# Side-chain chemistry at a nanobody interface with phosphoribosyl-ATP pyrophosphatase

The target is phosphoribosyl-ATP pyrophosphatase from Alphaproteobacteria.

Target sequence: MDTLARLEQVIAERRSASPDSSYVAKLNAKGIEAVAQKVGEEAVETIIAALSESREEVIGESADLIFHLLVLLQSRRIKLSEVMEELDRREGTSGLEEKASRKDN

Starting nanobody, numbered sequentially rather than by an antibody scheme: QVQLQESGGGLVQPGGSLRLSCAASGLDLDDYVSSWYRQAPGKERELVATTQLGDVFTQYADSVKGRFTISRDNAKNTVSLQMNSLKPEDTAVYYCNLELRKRRRRENYWGQGTQVTVSS

Computed backbone of the complex, before any changes:
């Protein structure tokens, strides 16, 4: 099981945990607005790191951003595989097929 | 003002259990990597357990895997180490450590240490 799939599973399991014992449960208890705010904050931190910080800082902020995006997806009941399927669609033959269907209009 | 207060050490027989606690004030544990270190007489201080983002990213020294559990209580702003199946080799001074997750600033806090002695 790859890292993102394992983290997605942990995040899902921790959704029902006590906010007193789980960061994920604590964030979810605050609501989708708090989760969304964390995603925005980590995105800004990643930008700052990319412009003025070390390689290690960029990696660290990117990891925080990805983690909180997974929490956001889970709060909206979206699986990571659905996002990956969309990217695959844009990259492969599905992207050509979609474009062909738009021309029918 | 940041303060760490450790508790829960003591004398215990082999096979016994202890629970160490590290109560933090003046900071939010979510911002820190929480760790327990130990130092036995005549040895270097060694990392025992570490966790961040609650229980999501947790790692243990090989010598304690399956016996020790690091955990967090957000309501009490407390990091704990549950130590089961204790061995004489676990005898050491145990230290709580909080290191800022964001490396942009270097913040690192240590507790005073609490003695754990495992002997019959």
């Amino acid at each position: 099981m790859d890292t993102l799939a394992r983290l997605e599973q942990v995040i899902a399991e921790r959704r029902s945990a006590s906010p007193d014992s789980s960061y994920v449960a604590k964030l979810n208890a605050k609501g989708i607005e708090a989760v969304a705010q964390k995603v925005g904050e980590e995105a800004v931190e990643t930008i700052i790191a990319a412009l003025s910080e070390s390689r290690e800082e960029v990696i660290g902020e990117s990891a925080d951003l990805i983690f909180h995006l997974l929490v956001l997806l889970q709060s909206r009941r979206i699986k990571l595989s659905e996002v990956m399927e969309e990217l695959d669609r844009r990259e492969g033959t599905s992207g050509l097929e979609e474009k062909a269907s738009r021309k029918d209009n | 003002q940041v303060q760490l207060q450790e508790s829960g050490g003591g004398l215990v027989q082999p096979g016994g259990s202890l629970r160490l606690s590290c109560a933090a004030s003046g900071l939010d544990l979510d911002d820190y990597v929480s760790s327990w270190y130990r130092q036995a007489p005549g040895k270097e201080r060694e990392l025992v357990a570490t966790t961040q983002l609650g229980d999501v990213f947790t790692q243990y020294a090989d010598s304690v895997k399956g016996r020790f559990t690091i955990s967090r209580d957000n309501a009490k702003n407390t990091v704990s180490l549950q130590m089961n199946s204790l061995k004489p080799e676990d005898t050491a001074v145990y230290y709580c450590n909080l290191e800022l997750r964001k490396r942009r600033r270097r913040e690192n806090y240590w507790g005073q240490g609490t003695q754990v002695t495992v002997s019959s």

All structures and binding effects described here are inferred by computation, not observed in experiments.

## The binding loops and their partners

The first step changes aspartate 28 to threonine and aspartate 30 to methionine in CDR1, phenylalanine 57 to leucine in CDR2, and arginine 103 to alanine in CDR3. Predicted binding is much weaker, and the starting design remains the reference. There, Asp28 grazes the target's Lys26, while Asp30 forms a salt bridge with it and packs against target Tyr23. Phe57 rests on the target's Leu7 and Phe67, and Arg103 on its Glu57. The variant has no reliable pose, and no single mutation can be blamed.

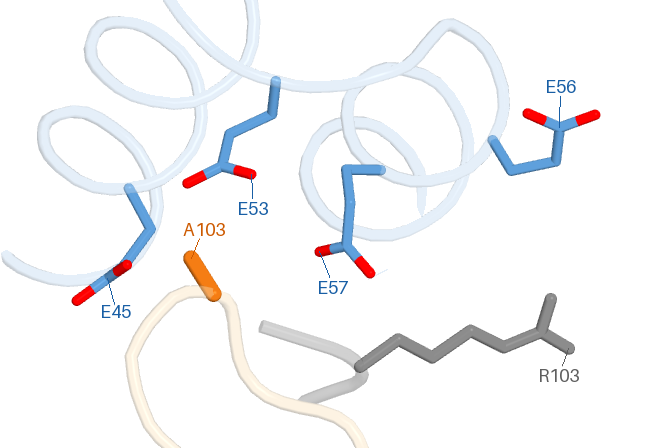
Arginine 103 to alanine near target Glu45, Glu53, Glu56 and Glu57, with the variant overlaid on the earlier pose, the old side chain gray, the new one orange and target residues blue. Throughout, dashed lines are the polar contacts of just the one model drawn; only those that persist from model to model count as bonds in the text.

Step 2 mutates aspartate 55 to tryptophan in CDR2. The variant is predicted to bind more weakly and is set aside. Asp55 lies against the target's helical Arg14 and pairs with its positive charge. A large, neutral indole cannot form that salt bridge, which may explain the loss, although the new complex cannot be modelled with confidence.

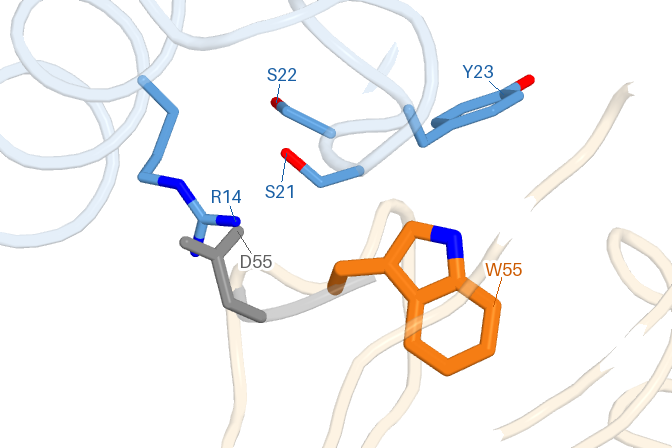
Aspartate 55 to tryptophan beside target Arg14, Ser21, Ser22 and Tyr23.

In step 3, leucine 53 to tyrosine in CDR2 accompanies lysine 102 to arginine in CDR3. Predicted affinity increases, and this design becomes the reference. Tyr53 keeps leucine's partners, target Tyr23 and Phe67, but offers these rings an aromatic face. Arg102 retains salt bridges to target Glu42 and Glu61 and trades Asp64 for Glu45, while approaching the like-charged Lys38. The binder's Gln52 gains a hydrogen bond to target Asp64, and its Asp55 gains one to Ser22. This step alone cannot divide the credit between the mutations.

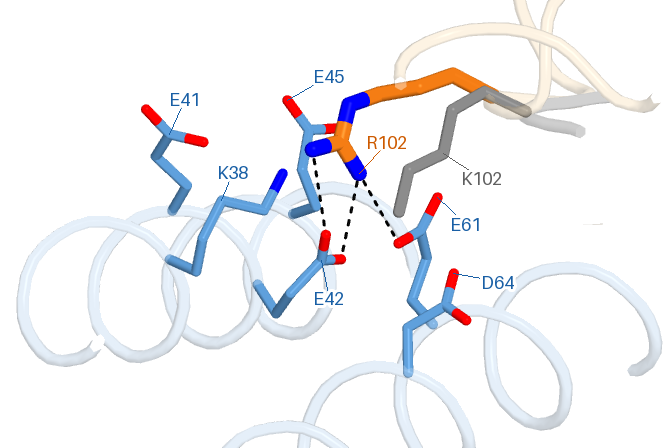
Lysine 102 to arginine among target Lys38, Glu42, Glu45, Glu61 and Asp64.

## CDR2 and the surface around target Phe67

Step 4 changes valine 56 to methionine in CDR2. The design is predicted to bind more tightly and takes over as the reference. Val56 packs only against target Phe67, whereas Met56 also reaches Val10. A longer, flexible, nonpolar side chain probably fills the space between these helical residues better than a short, branched one.

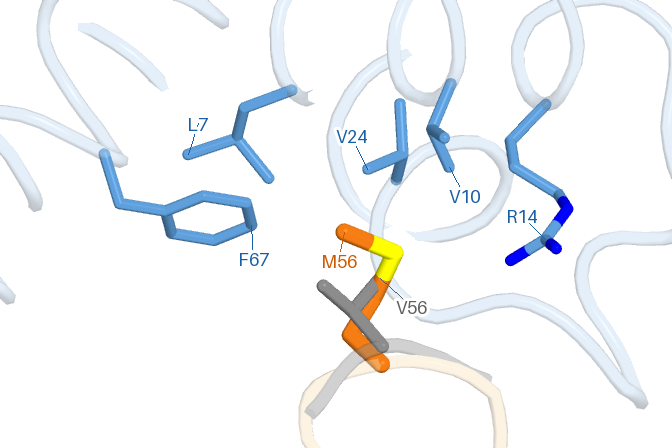
Valine 56 to methionine beside target Leu7, Val10, Val24 and Phe67.

Step 5 combines tyrosine 53 to tryptophan with phenylalanine 57 to tyrosine. Predicted binding is weaker, so neither is kept. Trp53 adds target His68 to its existing partners, Tyr23 and Phe67, but Tyr57 only brushes Leu7 and Phe67, where phenylalanine packs closely. The binder's Arg101 also loses its salt bridge to target Glu42. A hydroxyl may be unwelcome on the nonpolar patch under position 57, though the tryptophan could also be responsible.

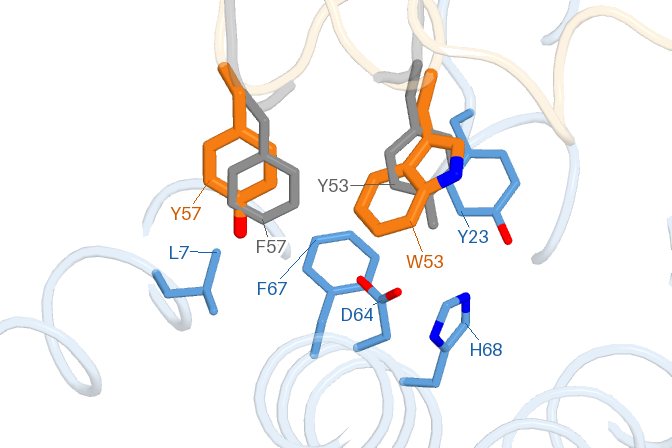
Tyrosine 53 to tryptophan and phenylalanine 57 to tyrosine near target Leu7, Tyr23, Phe67 and His68.

Step 6 pairs tyrosine 53 to leucine with arginine 101 to glycine in CDR3. Predicted affinity decreases sharply, and the reference stands. Leu53 still meets target Tyr23 and Phe67, but the binder's Asp55 loses its hydrogen bond to Ser22. Arg101, although close to the positive target Lys38, forms salt bridges with Glu42 and Asp64, whereas glycine scarcely reaches Glu61. Lost charge pairing and a more flexible loop could both contribute.

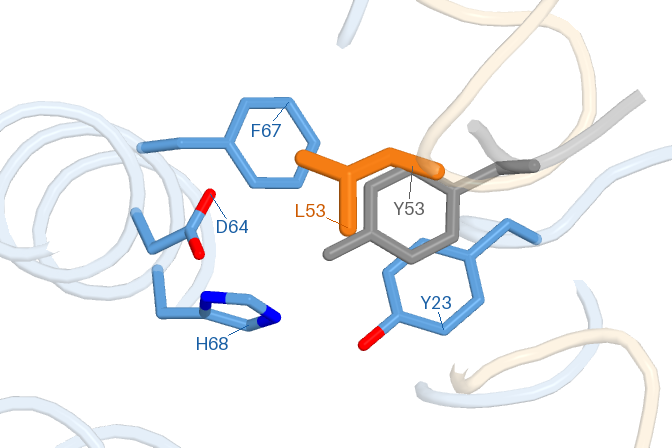
Tyrosine 53 to leucine beside target Tyr23, Asp64, Phe67 and His68.

Step 7 introduces tyrosine 53 to threonine and aspartate 55 to asparagine, along with arginine 104 to lysine and arginine 106 to lysine in CDR3. This variant is predicted to bind far worse and is discarded. In the reference, Asp55 pairs with target Arg14 and hydrogen-bonds to Ser22 and the Tyr23 backbone. Arg104 pairs with target Glu45 and packs on Glu53, while Arg106 grazes Glu57. Asparagine removes a charge, and threonine offers little surface to the target's aromatic rings, but without a dependable pose these explanations remain tentative.

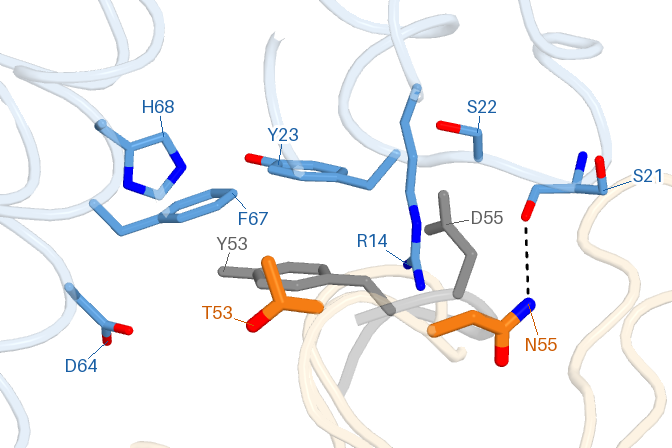
Aspartate 55 to asparagine and tyrosine 53 to threonine near target Arg14, Ser22, Tyr23 and Phe67.

Step 8 makes the mutation tyrosine 53 to leucine alone. Predicted binding is weaker, and tyrosine stays. Both side chains pack against target Tyr23 and Phe67, yet with leucine the nearby Asp55 loses its contacts with target Ser22 and its backbone hydrogen bond to Arg14. Tyrosine may therefore help seat the whole loop. The loss is smaller than in step 6, suggesting that removing Arg101 carries a cost of its own in this background.

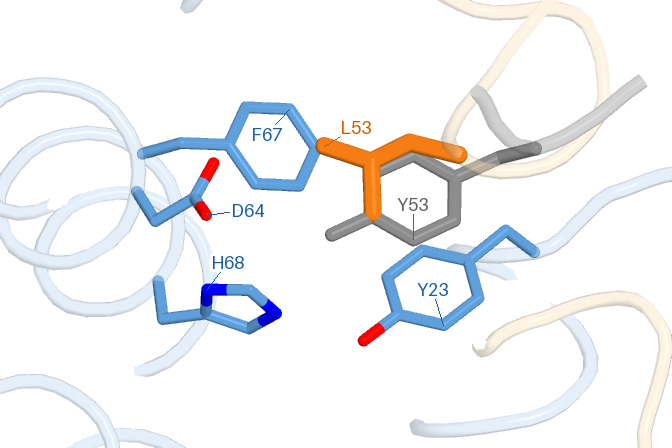
Tyrosine 53 to leucine near target Tyr23, Asp64, Phe67 and His68.

Step 9 mutates phenylalanine 57 to glycine. The design is predicted to bind much more weakly and is not retained. Glycine makes no lasting contact, giving up the packing against target Leu7 and Phe67, and the binder's Arg101 again loses target Glu42. The phenyl ring appears to act as a hydrophobic anchor.

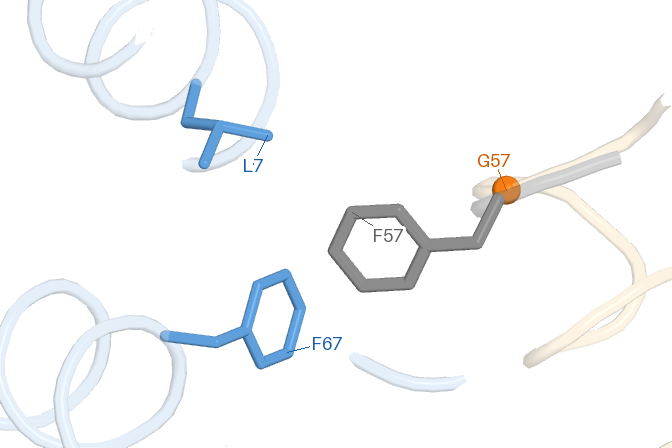
Phenylalanine 57 to glycine beside target Leu7 and Phe67.

## The acidic helices and the CDR2 contacts

Step 10 changes glutamine 52 to arginine in CDR2, together with arginine 103 to proline, arginine 105 to leucine and arginine 106 to glycine in CDR3. Predicted binding is stronger, and all four enter the reference. Where Gln52 by now only skims target Asp64, Arg52 forms a salt bridge, while the binder's Arg101 gives up its bridges to Asp64 and Glu42. Pro103 packs against target Glu57 in place of arginine's bridge to Glu56, and it may stiffen the loop. Position 105 stays off the target, and position 106 loses its faint contact with Glu57.

CDR2 also gains contacts: Tyr53 hydrogen-bonds to target Asp64 and packs on His68, and Met56 reaches Val24. Well-placed charge may matter more than the total number of arginines, though the individual contributions are unresolved.

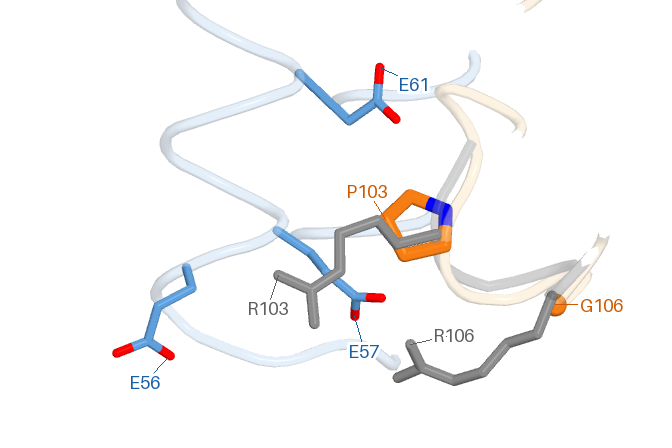
Arginine 103 to proline and arginine 106 to glycine near target Glu56, Glu57 and Glu61.

Step 11 mutates aspartate 55 to tyrosine. Predicted affinity decreases greatly, so aspartate is kept. Tyr55 packs against target Arg14 but loses the salt bridge and the hydrogen bonds to Arg14, Ser22 and Tyr23. The adjacent Met56 exchanges target Val24 for Ile11. As with tryptophan, aromatic bulk seems a poor substitute for a compact carboxylate at this polar site.

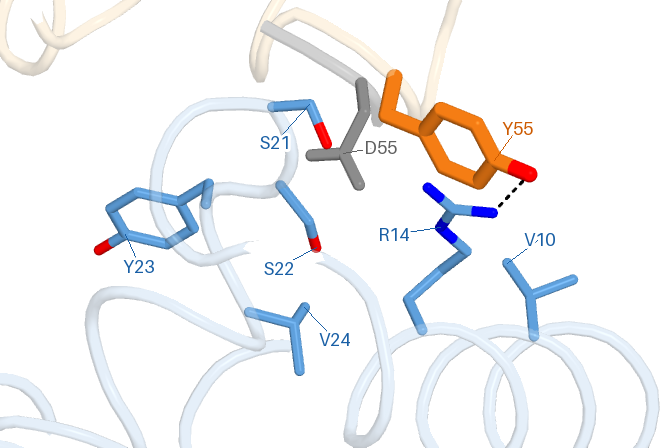
Aspartate 55 to tyrosine among target Arg14, Ser21, Ser22 and Tyr23.

In step 12, the mutation is phenylalanine 57 to leucine. Predicted binding is far weaker, leaving the reference unchanged. Leu57 makes only glancing contact with target Leu7 and Phe67, and a new salt bridge from the binder's Asp28 to target Lys26 does not compensate. Hydrophobicity alone is apparently insufficient here, and the reach and flat shape of the ring probably matter too.

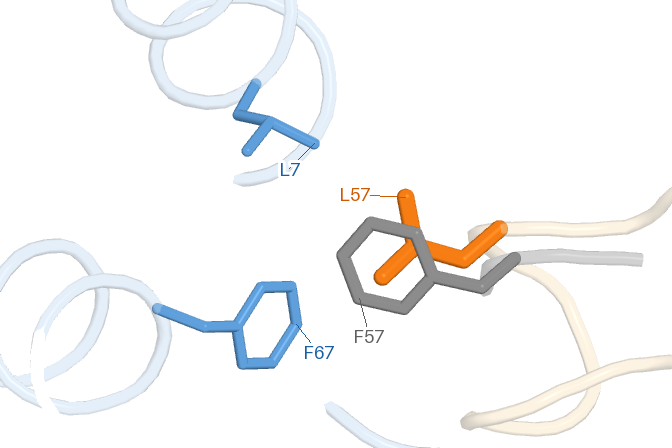
Phenylalanine 57 to leucine beside target Leu7 and Phe67.

Step 13 restores four starting residues through arginine 52 to glutamine, tyrosine 53 to leucine, arginine 102 to lysine and proline 103 to arginine. The variant is predicted to bind much worse and is dropped. Positions 52 and 53 both release target Asp64, Leu53 misses His68, and the binder's Asp55 detaches from Ser22 and the Tyr23 backbone. Of arginine's acidic partners on the target, Lys102 keeps only Glu42, and Arg103 hardly meets Glu57. The binder's Arg101 regains Asp64, but the losses seem collectively to outweigh this.

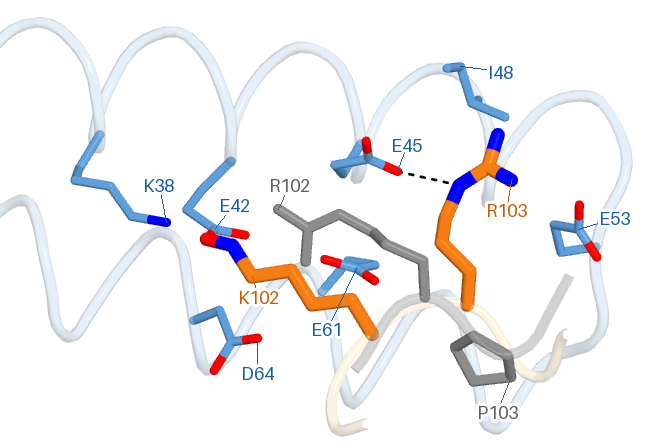
Arginine 102 to lysine and proline 103 to arginine near target Glu42, Glu45, Glu53 and Glu61.

Step 14 changes arginine 52 to methionine. Predicted affinity decreases, and arginine remains. Methionine is long but uncharged, and the salt bridge to target Asp64 becomes a marginal contact. The binder's Arg101 pairs with Asp64 and Glu42 again, while Met56 loses target Val24. Asp64 thus appears better served by a positive charge from CDR2 than from CDR3.

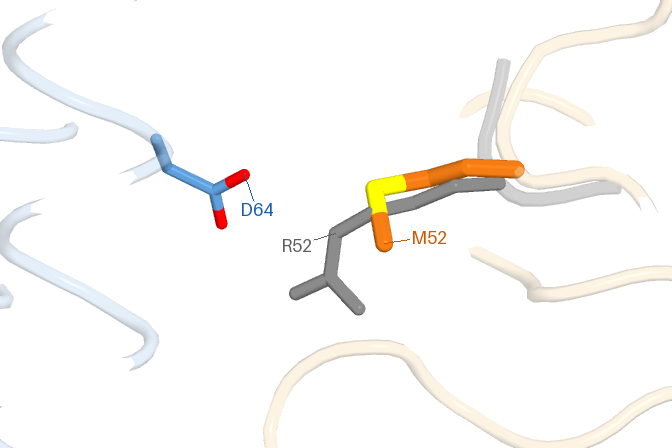
Arginine 52 to methionine beside target Asp64.

## The glutamate cluster and the aromatic contacts

Step 15 mutates arginine 102 to histidine. Predicted binding is essentially unchanged, and the reference is retained. His102 gives up the salt bridges to target Glu42, Glu45 and Glu61, but still packs on Glu45 and hydrogen-bonds to Glu61. It also avoids the like-charge approach to target Lys38, which may offset the lost attraction.

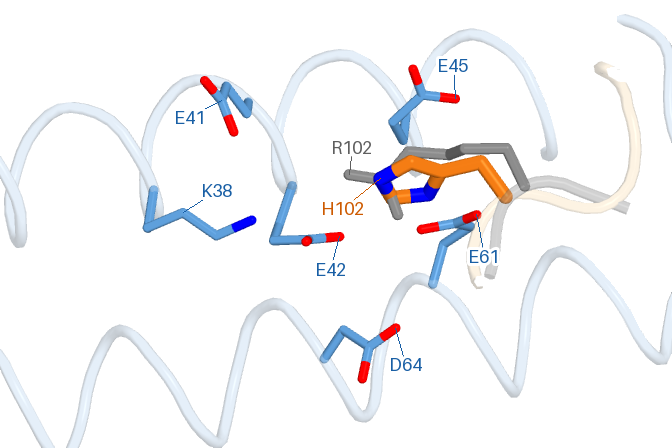
Arginine 102 to histidine among target Lys38, Glu42, Glu45 and Glu61.

Step 16 changes arginine 102 to lysine. The variant is predicted to bind about as well as the reference and does not replace it. Lys102 packs and pairs with target Glu45, losing Glu42 and Glu61 but staying clear of Lys38. This tolerance suggests that the shifts in steps 3 and 13 owe more to the accompanying mutations, although the backgrounds differ.

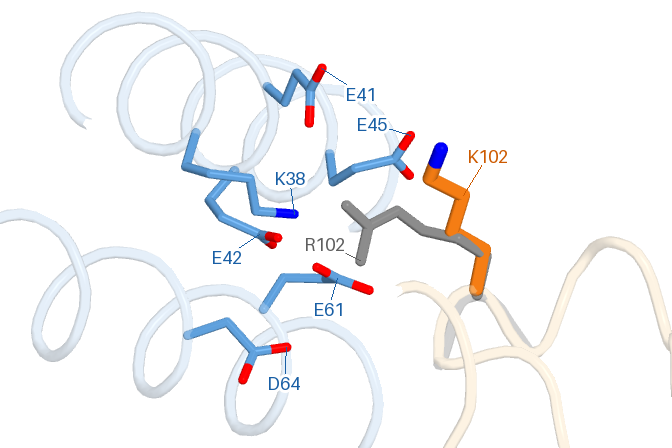
Arginine 102 to lysine among target Lys38, Glu42, Glu45 and Glu61.

Step 17 combines aspartate 30 to leucine with phenylalanine 57 to leucine. Predicted binding is weaker, and neither mutation is adopted. Leu30 keeps the packing on target Tyr23 and lies against Lys26 instead of pairing with its charge, while Leu57 again only brushes Leu7 and Phe67. The binder's Asp31 gains a salt bridge to target Lys38. The loss is milder than in step 12, so Leu30 may partly compensate, but its effect alongside Phe57 is untested.

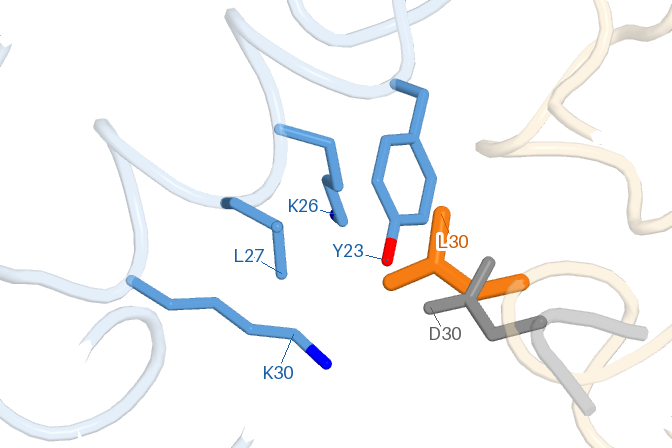
Aspartate 30 to leucine near target Tyr23, Lys26, Leu27 and Lys30.

## The interface as a whole

The best design overall is the reference from step 10: QVQLQESGGGLVQPGGSLRLSCAASGLDLDDYVSSWYRQAPGKERELVATTRYGDMFTQYADSVKGRFTISRDNAKNTVSLQMNSLKPEDTAVYYCNLELRRPRLGENYWGQGTQVTVSS

It differs from the start by Arg52, Tyr53, Met56, Arg102, Pro103, Leu105 and Gly106. It is predicted to bind far more tightly, and its modelled interface is moderately confident.

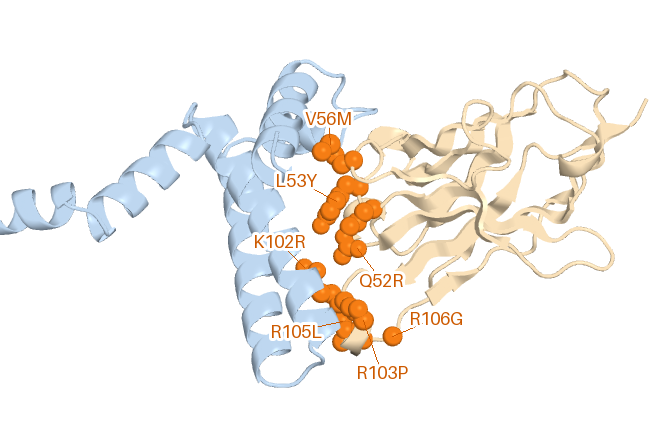
The final complex, with the target pale blue, the binder pale orange and side chains that differ from the start shown as orange spheres.

The predictions favor an interface carried by CDR2 around the target's Phe67. They prefer phenylalanine at binder position 57 against Leu7, methionine at 56 toward Val10 and Val24, and tyrosine at 53 against Tyr23 and His68. Complementary charges flank this core, with aspartate at 55 facing target Arg14 and Ser22, and arginine at 52 facing Asp64. The binder's Asp30 and framework Asn74 add contacts with target Lys26 and the loop at Pro19 and Asp20, though neither is shown to be essential.

Toward the target's glutamates the predictions are more permissive, accepting arginine, lysine or histidine at binder position 102 and fewer arginines elsewhere in CDR3. They argue against bulky neutral residues at 55, smaller side chains at 57, leucine at 53, loss of the charge at 52 and, less directly, glycine at 101.